Student: The target is a PilZ domain-containing protein from Sphingomonas, or possibly one domain of it: MSVRFQEPRLATELPAAMILDEGAPIEAALVNFSRHGFRLHVEGRYQAGETFRLEVAGWPRLVGRVIWSDKGRIGCLFDEPPSGKVFTAMCASATGFDRAAF

The starting minibinder is: MLTKEELLERLARGRGRLEKLAAEAPPEEAANIKILVGAFIVMMMKVLEGKDPRGIIEDDAGDAYEKVKDNPEISRIISDTEADLEEVYGQ

A model of the two together, with the target as the first chain:
Amino acid sequence: MSVRFQEPRLATELPAAMILDEGAPIEAALVNFSRHGFRLHVEGRYQAGETFRLEVAGWPRLVGRVIWSDKGRIGCLFDEPPSGKVFTAMCASATGFDRAAF
Amino acid sequence: MLTKEELLERLARGRGRLEKLAAEAPPEEAANIKILVGAFIVMMMKVLEGKDPRGIIEDDAGDAYEKVKDNPEISRIISDTEADLEEVYGQ
């Protein structure tokens, strides 16, 4: 379907930490990301609009915001999209393109 | 002229060659080569989005490239890639 255009997503299998304002780090898995957003596998329920610090080894500190939460998964946006240099470095962690993004 | 799919295949091959070089390099050199791997992925994303991928290496990986460009295999990968991009987007 050449007429549909969606932002490409990059598949990962990376340990991550989700850190809420006053909480201890919550262990998560980063499973894909794009220029503007990412998805985590993480236990618990989170409200849309919650912000948190995302930590991935080798990545700078990033801030995410929960968009949806469902059955151990959350879809998130970066609060500020990473710069070109930062995003380029993040892409070195990807294992491939996520087919669902096409 | 290269099709979008042919260009993506060439970018993927260049990425794979850089990944192999990074796996064989000392840690500091490998870190710089991995930035170039990331740049190739960004170029592929741009091609998929229908956008011009030229300039990504200079803008987002230039410092890393400067540190590894004396490796003739790396410089050849980059030169070949830039020639491919110029042929497709250079009008």

Tutor: All structures and binding effects here are computed estimates that would take experiments to confirm.

Student: The first step is I41R+M45Y, in the binder's second helix. Ile41 touches the target's Leu10 and Cys91, while Met45 lies against its Pro8, Leu10, Phe87 and Phe97. Do these mutations affect binding at all?

Tutor: Yes, they are predicted to strengthen it, making this the running best. Arg41 hydrogen-bonds to the backbone of target Cys91 and Ala94. Tyr45 keeps methionine's partners, reaches Ser34 and Arg35, and hydrogen-bonds to the backbone of Pro8 and Arg35. Binder Asp60 loses touch with target Thr88. Both new side chains combine a nonpolar body with a polar tip, which probably suits a greasy patch edged by exposed backbone. Either could supply the gain.

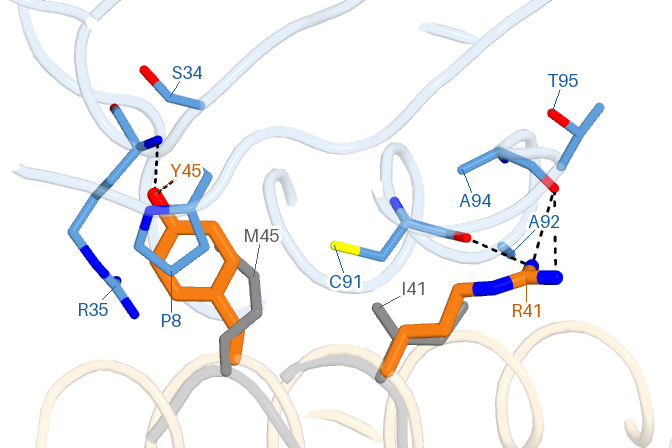
I41R+M45Y near target Pro8, Arg35, Cys91 and Ala94, with old side chains gray, new ones orange and target residues blue. The close-ups each come from a single predicted structure, whose polar contacts are dashed; the text goes by what most predictions agree on, which may be fewer bonds.

Student: How would you categorise G38K+E49L? Binder Gly38 grazes target Thr88, Cys91 and Ala92, and Glu49 touches Pro8 and forms a salt bridge with Arg35.

Tutor: Strongly affinity-reducing in the prediction, with no reliable placement on the target. Lysine may crowd a close approach, and leucine cannot form the salt bridge.

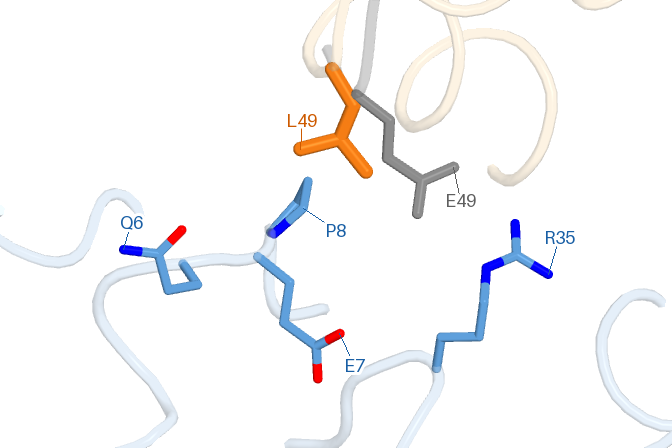
E49L overlaid on the earlier pose, near target Glu7, Pro8 and Arg35.

Student: Should I expect R41L+V42L to leave binding intact? Binder Arg41 has those backbone bonds, and Val42 sits against target Phe87, Thr88 and Cys91.

Tutor: Expect a large change for the worse. Leu41 touches Cys91 and Phe97 but makes no hydrogen bonds, and Leu42 keeps only Phe87 and Thr88. Binder Asp60 shifts from target Gly84 and Lys85 to Thr88, and Glu49 leaves Pro8. Lost bonds and extra bulk may both unsettle the fit.

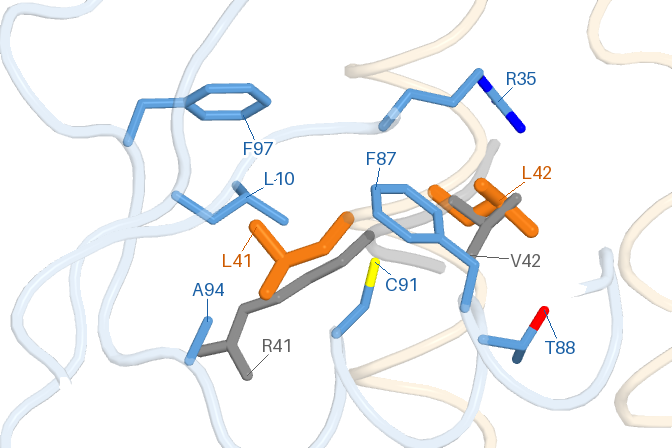
R41L+V42L near target Phe87, Thr88, Cys91 and Ala94.

Student: Does G38L+Y45D do anything? It replaces the binder glycine beside target Cys91 and the tyrosine that reaches from Phe87 to Arg35.

Tutor: Yes, it greatly weakens predicted binding, leaving no trustworthy pose. Aspartate probably puts a charge among nonpolar residues without filling the ring's space, and leucine may not fit at 38.

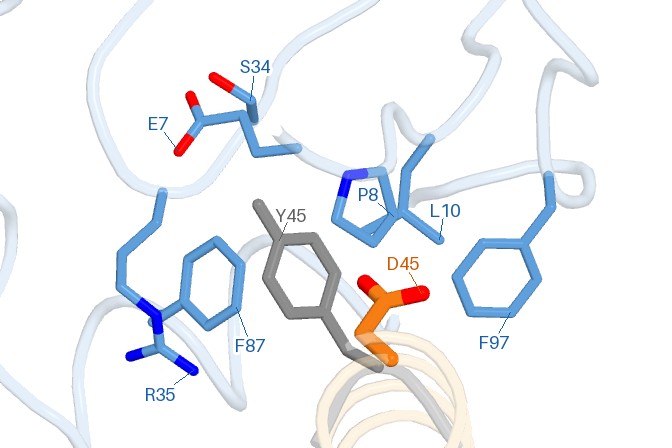
Y45D overlaid on the earlier pose, near target Pro8, Leu10, Phe87 and Phe97.

Student: Where does V42A+M44F fall? Binder Val42 meets target Phe87, Thr88 and Cys91, while Met44 rests on Phe97.

Tutor: It is modelled as sharply affinity-reducing, and the arrangement becomes uncertain. Alanine may leave a gap, while a rigid ring at 44 may crowd Phe97.

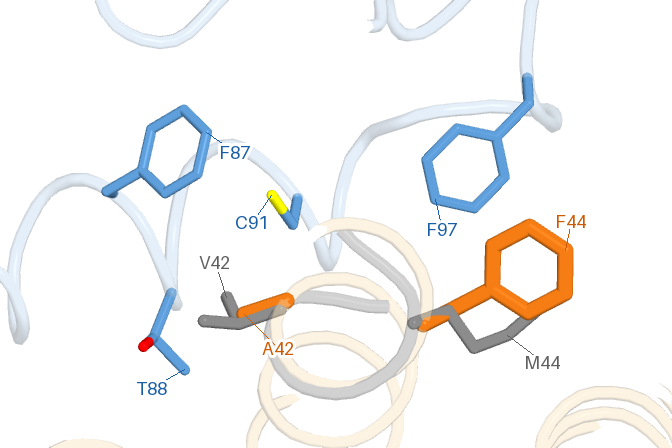
V42A+M44F overlaid on the earlier pose, near target Phe87, Thr88 and Phe97.

Student: Would Y45F+D60T change binding? Binder Tyr45 bonds to the target's backbone, and Asp60, in the third helix, touches target Gly84 and Lys85.

Tutor: It is predicted to change it much for the worse, without a dependable pose. Phenylalanine lacks the hydrogen-bonding hydroxyl, and threonine removes a negative charge near Lys85. Either loss could matter.

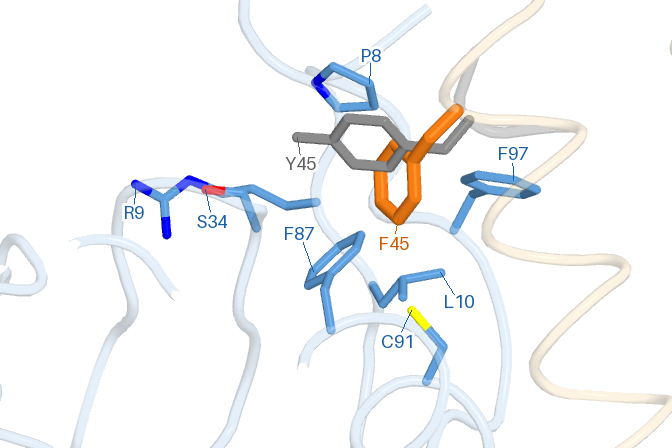
Y45F near target Pro8, Leu10, Phe87 and Phe97.

Student: Does G38S+L48V have any effect? Binder Gly38 only brushes the helix carrying target Thr88, and Leu48 contacts Pro8 and Phe97.

Tutor: Yes, computed binding is far weaker, and no convincing complex emerges. Even serine may be too large at 38, or valine too short to span Pro8 and Phe97.

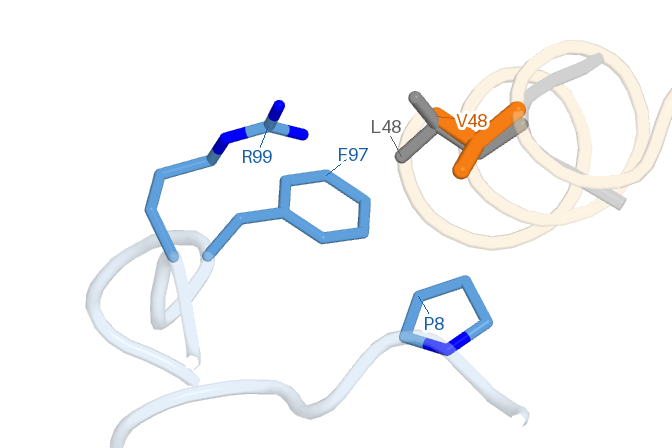
L48V overlaid on the earlier pose, near target Pro8 and Phe97.

Student: How do you class A39N+Y45M? Binder Ala39 skims target Thr88, and Tyr45, with its ring contacts and backbone bonds, reverts to methionine.

Tutor: As heavily affinity-reducing in the model, with the binder's position unresolved. Methionine served in the starting interface but lacks tyrosine's ring and hydroxyl, and asparagine may add crowding.

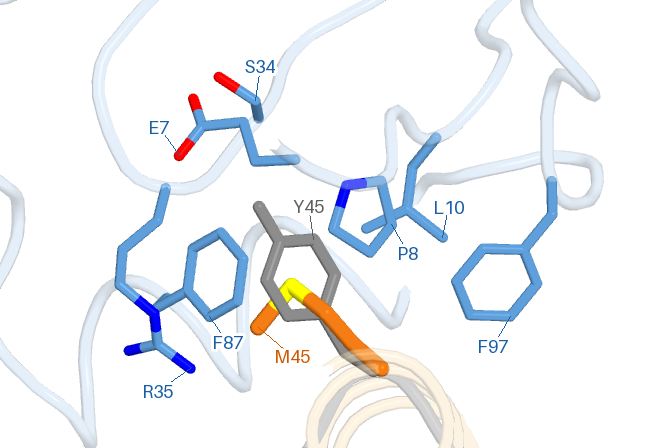
Y45M overlaid on the earlier pose, near target Pro8, Arg35 and Phe87.

Student: Is binding left intact by E49S+D60K? Binder Glu49 pairs with target Arg35, and Asp60 lies by Gly84 and Lys85.

Tutor: No, it is expected to get far worse, and no pose is credible. Both acids sit by positive target residues, so removing one and reversing the other plausibly trades attraction for repulsion.

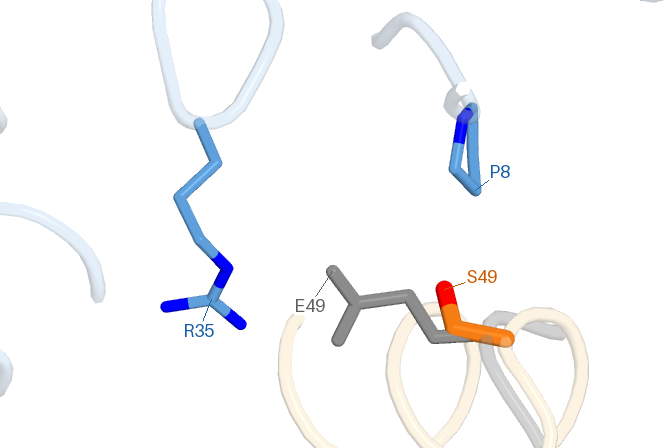
E49S overlaid on the earlier pose, near target Pro8 and Arg35.

Student: Does Y45E+E49L matter? Both original binder residues touch target Pro8 and Arg35, and Tyr45 also covers Leu10, Phe87 and Phe97.

Tutor: Yes, predicted binding falls steeply, with no settled placement. The charge may simply be misplaced: glutamate enters a largely nonpolar site and leaves one where it made a salt bridge.

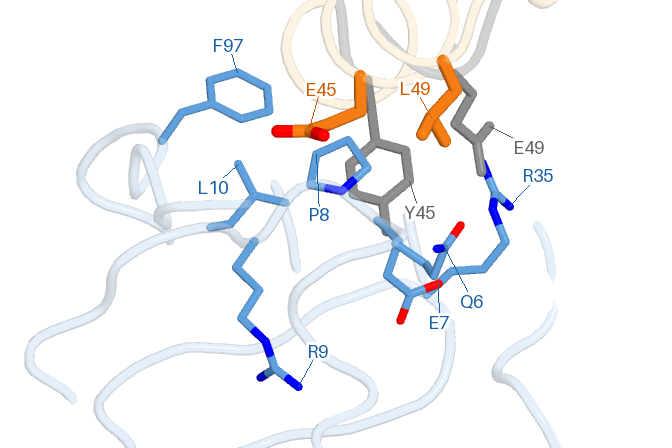
Y45E+E49L overlaid on the earlier pose, near target Pro8, Leu10 and Arg35.

Student: Which category fits K46D+E58R? Binder Lys46 hardly reaches target Arg35, and Glu58, in the third helix, has no consistent target contact.

Tutor: Affinity-enhancing, by prediction, so both mutations join the running best. Asp46 forms a salt bridge with Arg35, while binder Glu49 loses its own, and Tyr45 gains a hydrogen bond to target Glu7. Arg58 still has no lasting partner. Turning repulsion into attraction at 46 is the likely reason, though an indirect effect from 58 remains possible.

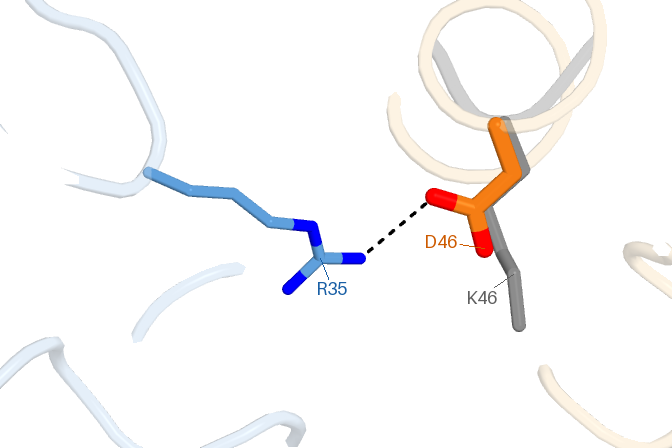
K46D beside target Arg35.

Student: Should R41E+E49R preserve binding or alter it? Binder Arg41 touches target Leu10 and bonds to the Cys91 and Ala94 backbone. Glu49 rests on Pro8, near the like-charged Glu7.

Tutor: It should make it far worse, according to the model, which finds no reliable pose. Arginine at 49 might suit Glu7 but could repel Arg35, and glutamate at 41 cannot donate hydrogen bonds to backbone carbonyls.

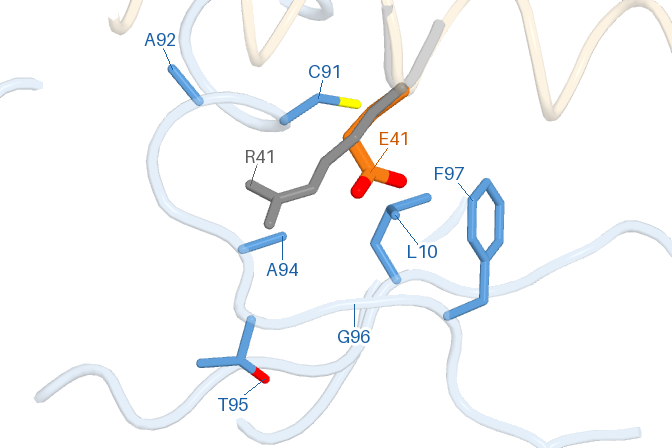
R41E overlaid on the earlier pose, near target Leu10, Cys91 and Ala94.

Student: Does M44V+P53A do anything? Binder Met44 touches target Phe97, and Pro53 sits in a loop without steady target contact.

Tutor: Yes, it strengthens predicted binding and becomes the running best. Val44 keeps the Phe97 contact, and Ala53 stays clear of the interface. Binder Arg41 now also reaches Phe97, and Ile35 picks up target Ala89. A smaller residue at 44 may let the surfaces settle together, but the contacts cannot separate that from a loop effect.

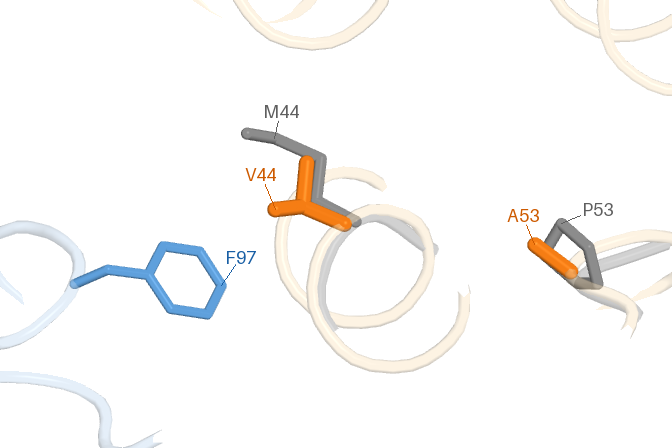
M44V+P53A, with target Phe97.

Student: How would you categorise A39I+E49D? Binder Ala39 is at the edge of target Thr88, and Glu49 lies against Pro8, near Glu7.

Tutor: Markedly affinity-reducing in the prediction, and the pose is doubtful. Isoleucine may be too bulky at 39, while aspartate keeps the charge but may lose the reach to Pro8.

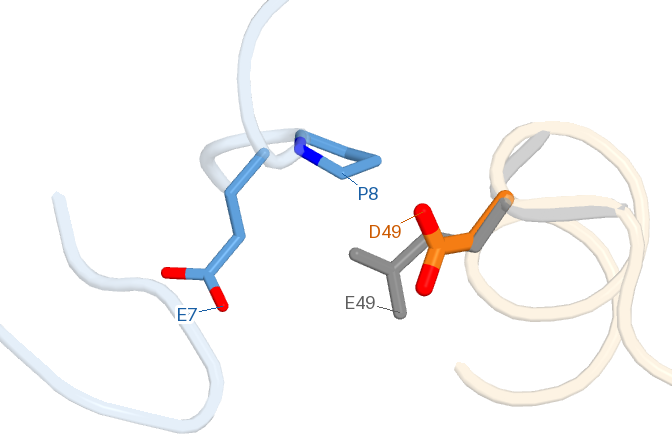
E49D overlaid on the earlier pose, near target Glu7 and Pro8.

Student: Will I35V+Y45F leave binding as it is? Binder Ile35 touches target Ala89, and Tyr45 hydrogen-bonds to Glu7 and the Arg35 backbone.

Tutor: No, expect it to be much weaker. Val35 only grazes Thr88. Phe45 contacts Pro8, Arg9, Leu10, Phe87 and Cys91, but loses the hydrogen bonds along with Ser34, Arg35 and Phe97. Binder Leu48 also leaves Phe97. This suggests the hydroxyl holds the ring in place, though shortening Ile35 may contribute.

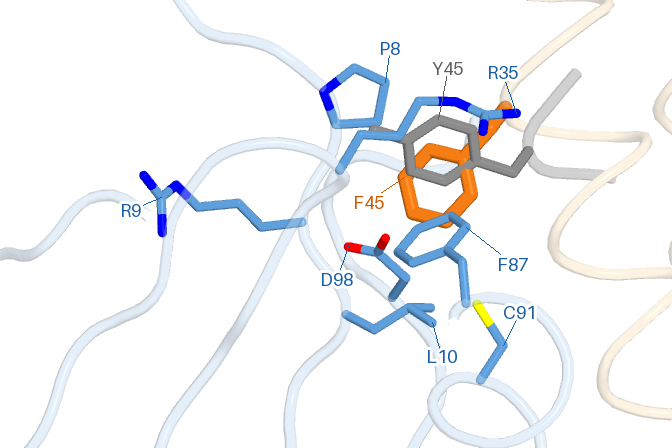
I35V+Y45F, showing position 45 near target Pro8, Arg9, Phe87 and Cys91.

Student: Does Y45F+D60V affect binding? Binder Tyr45 has those same bonds, and Asp60 touches target Gly84 and Lys85, hydrogen-bonding to the lysine's backbone.

Tutor: Yes, modelled binding is far weaker, with no dependable complex. Both mutations remove hydrogen-bonding groups, probably loosening separate parts of the interface.

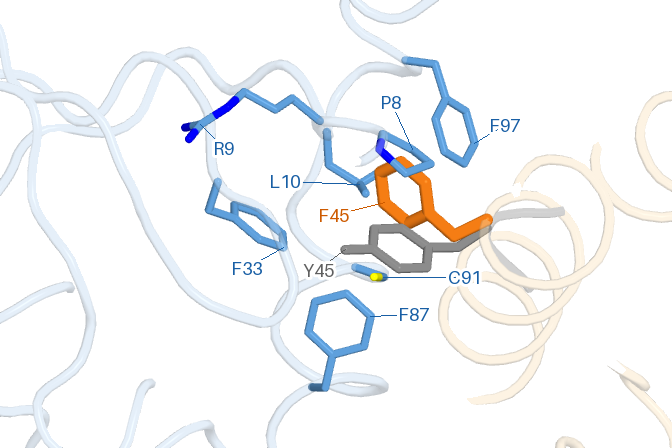
Y45F overlaid on the earlier pose, near target Pro8, Leu10 and Phe87.

Student: Which design is best overall?

Tutor: The one carrying I41R+M44V+Y45's parent mutation M45Y, together with K46D+P53A+E58R. Its interface is confidently modelled, and its predicted binding is far better than the start's: MLTKEELLERLARGRGRLEKLAAEAPPEEAANIKILVGAFRVMVYDVLEGKDARGIIRDDAGDAYEKVKDNPEISRIISDTEADLEEVYGQ

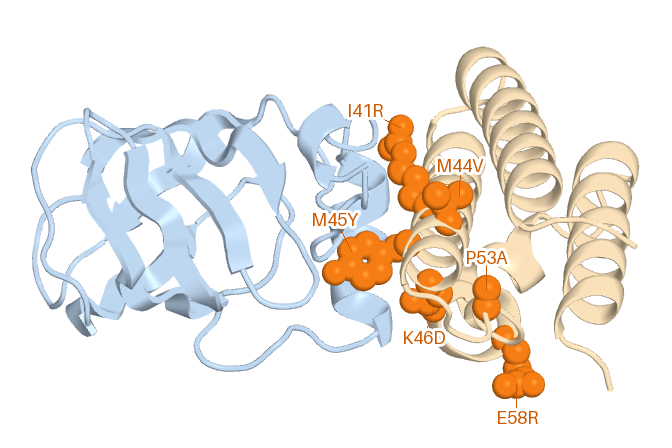
The final complex, with the target pale blue, the binder pale orange and side chains that differ from the start as orange spheres.

Student: So what does this target want from a binder?

Tutor: The predictions favor nonpolar contact secured by well-placed polar groups, mostly from the binder's second helix. Tyrosine at 45 covers target Pro8, Leu10, Phe87 and Phe97 while bonding to Glu7 and the Arg35 backbone. Arginine at 41 bonds to the backbone of Cys91 and Ala94. Around them, the favored binder residues are hydrophobic: Ile35 against target Ala89, Val42 against Phe87, Thr88 and Cys91, and Val44 and Leu48 against Phe97. Acids suit the target's positive residues, with binder Asp46 by Arg35, and Asp60 and Asp63 by Lys85.

The predictions disfavor enlarging binder Gly38 or Ala39, resizing Val42, and replacing Arg41, Tyr45 or Asp60, even with phenylalanine at 45. They also favor keeping Glu49 against target Pro8, despite nearby Glu7. Because every step pairs two mutations, each single-position preference remains an inference.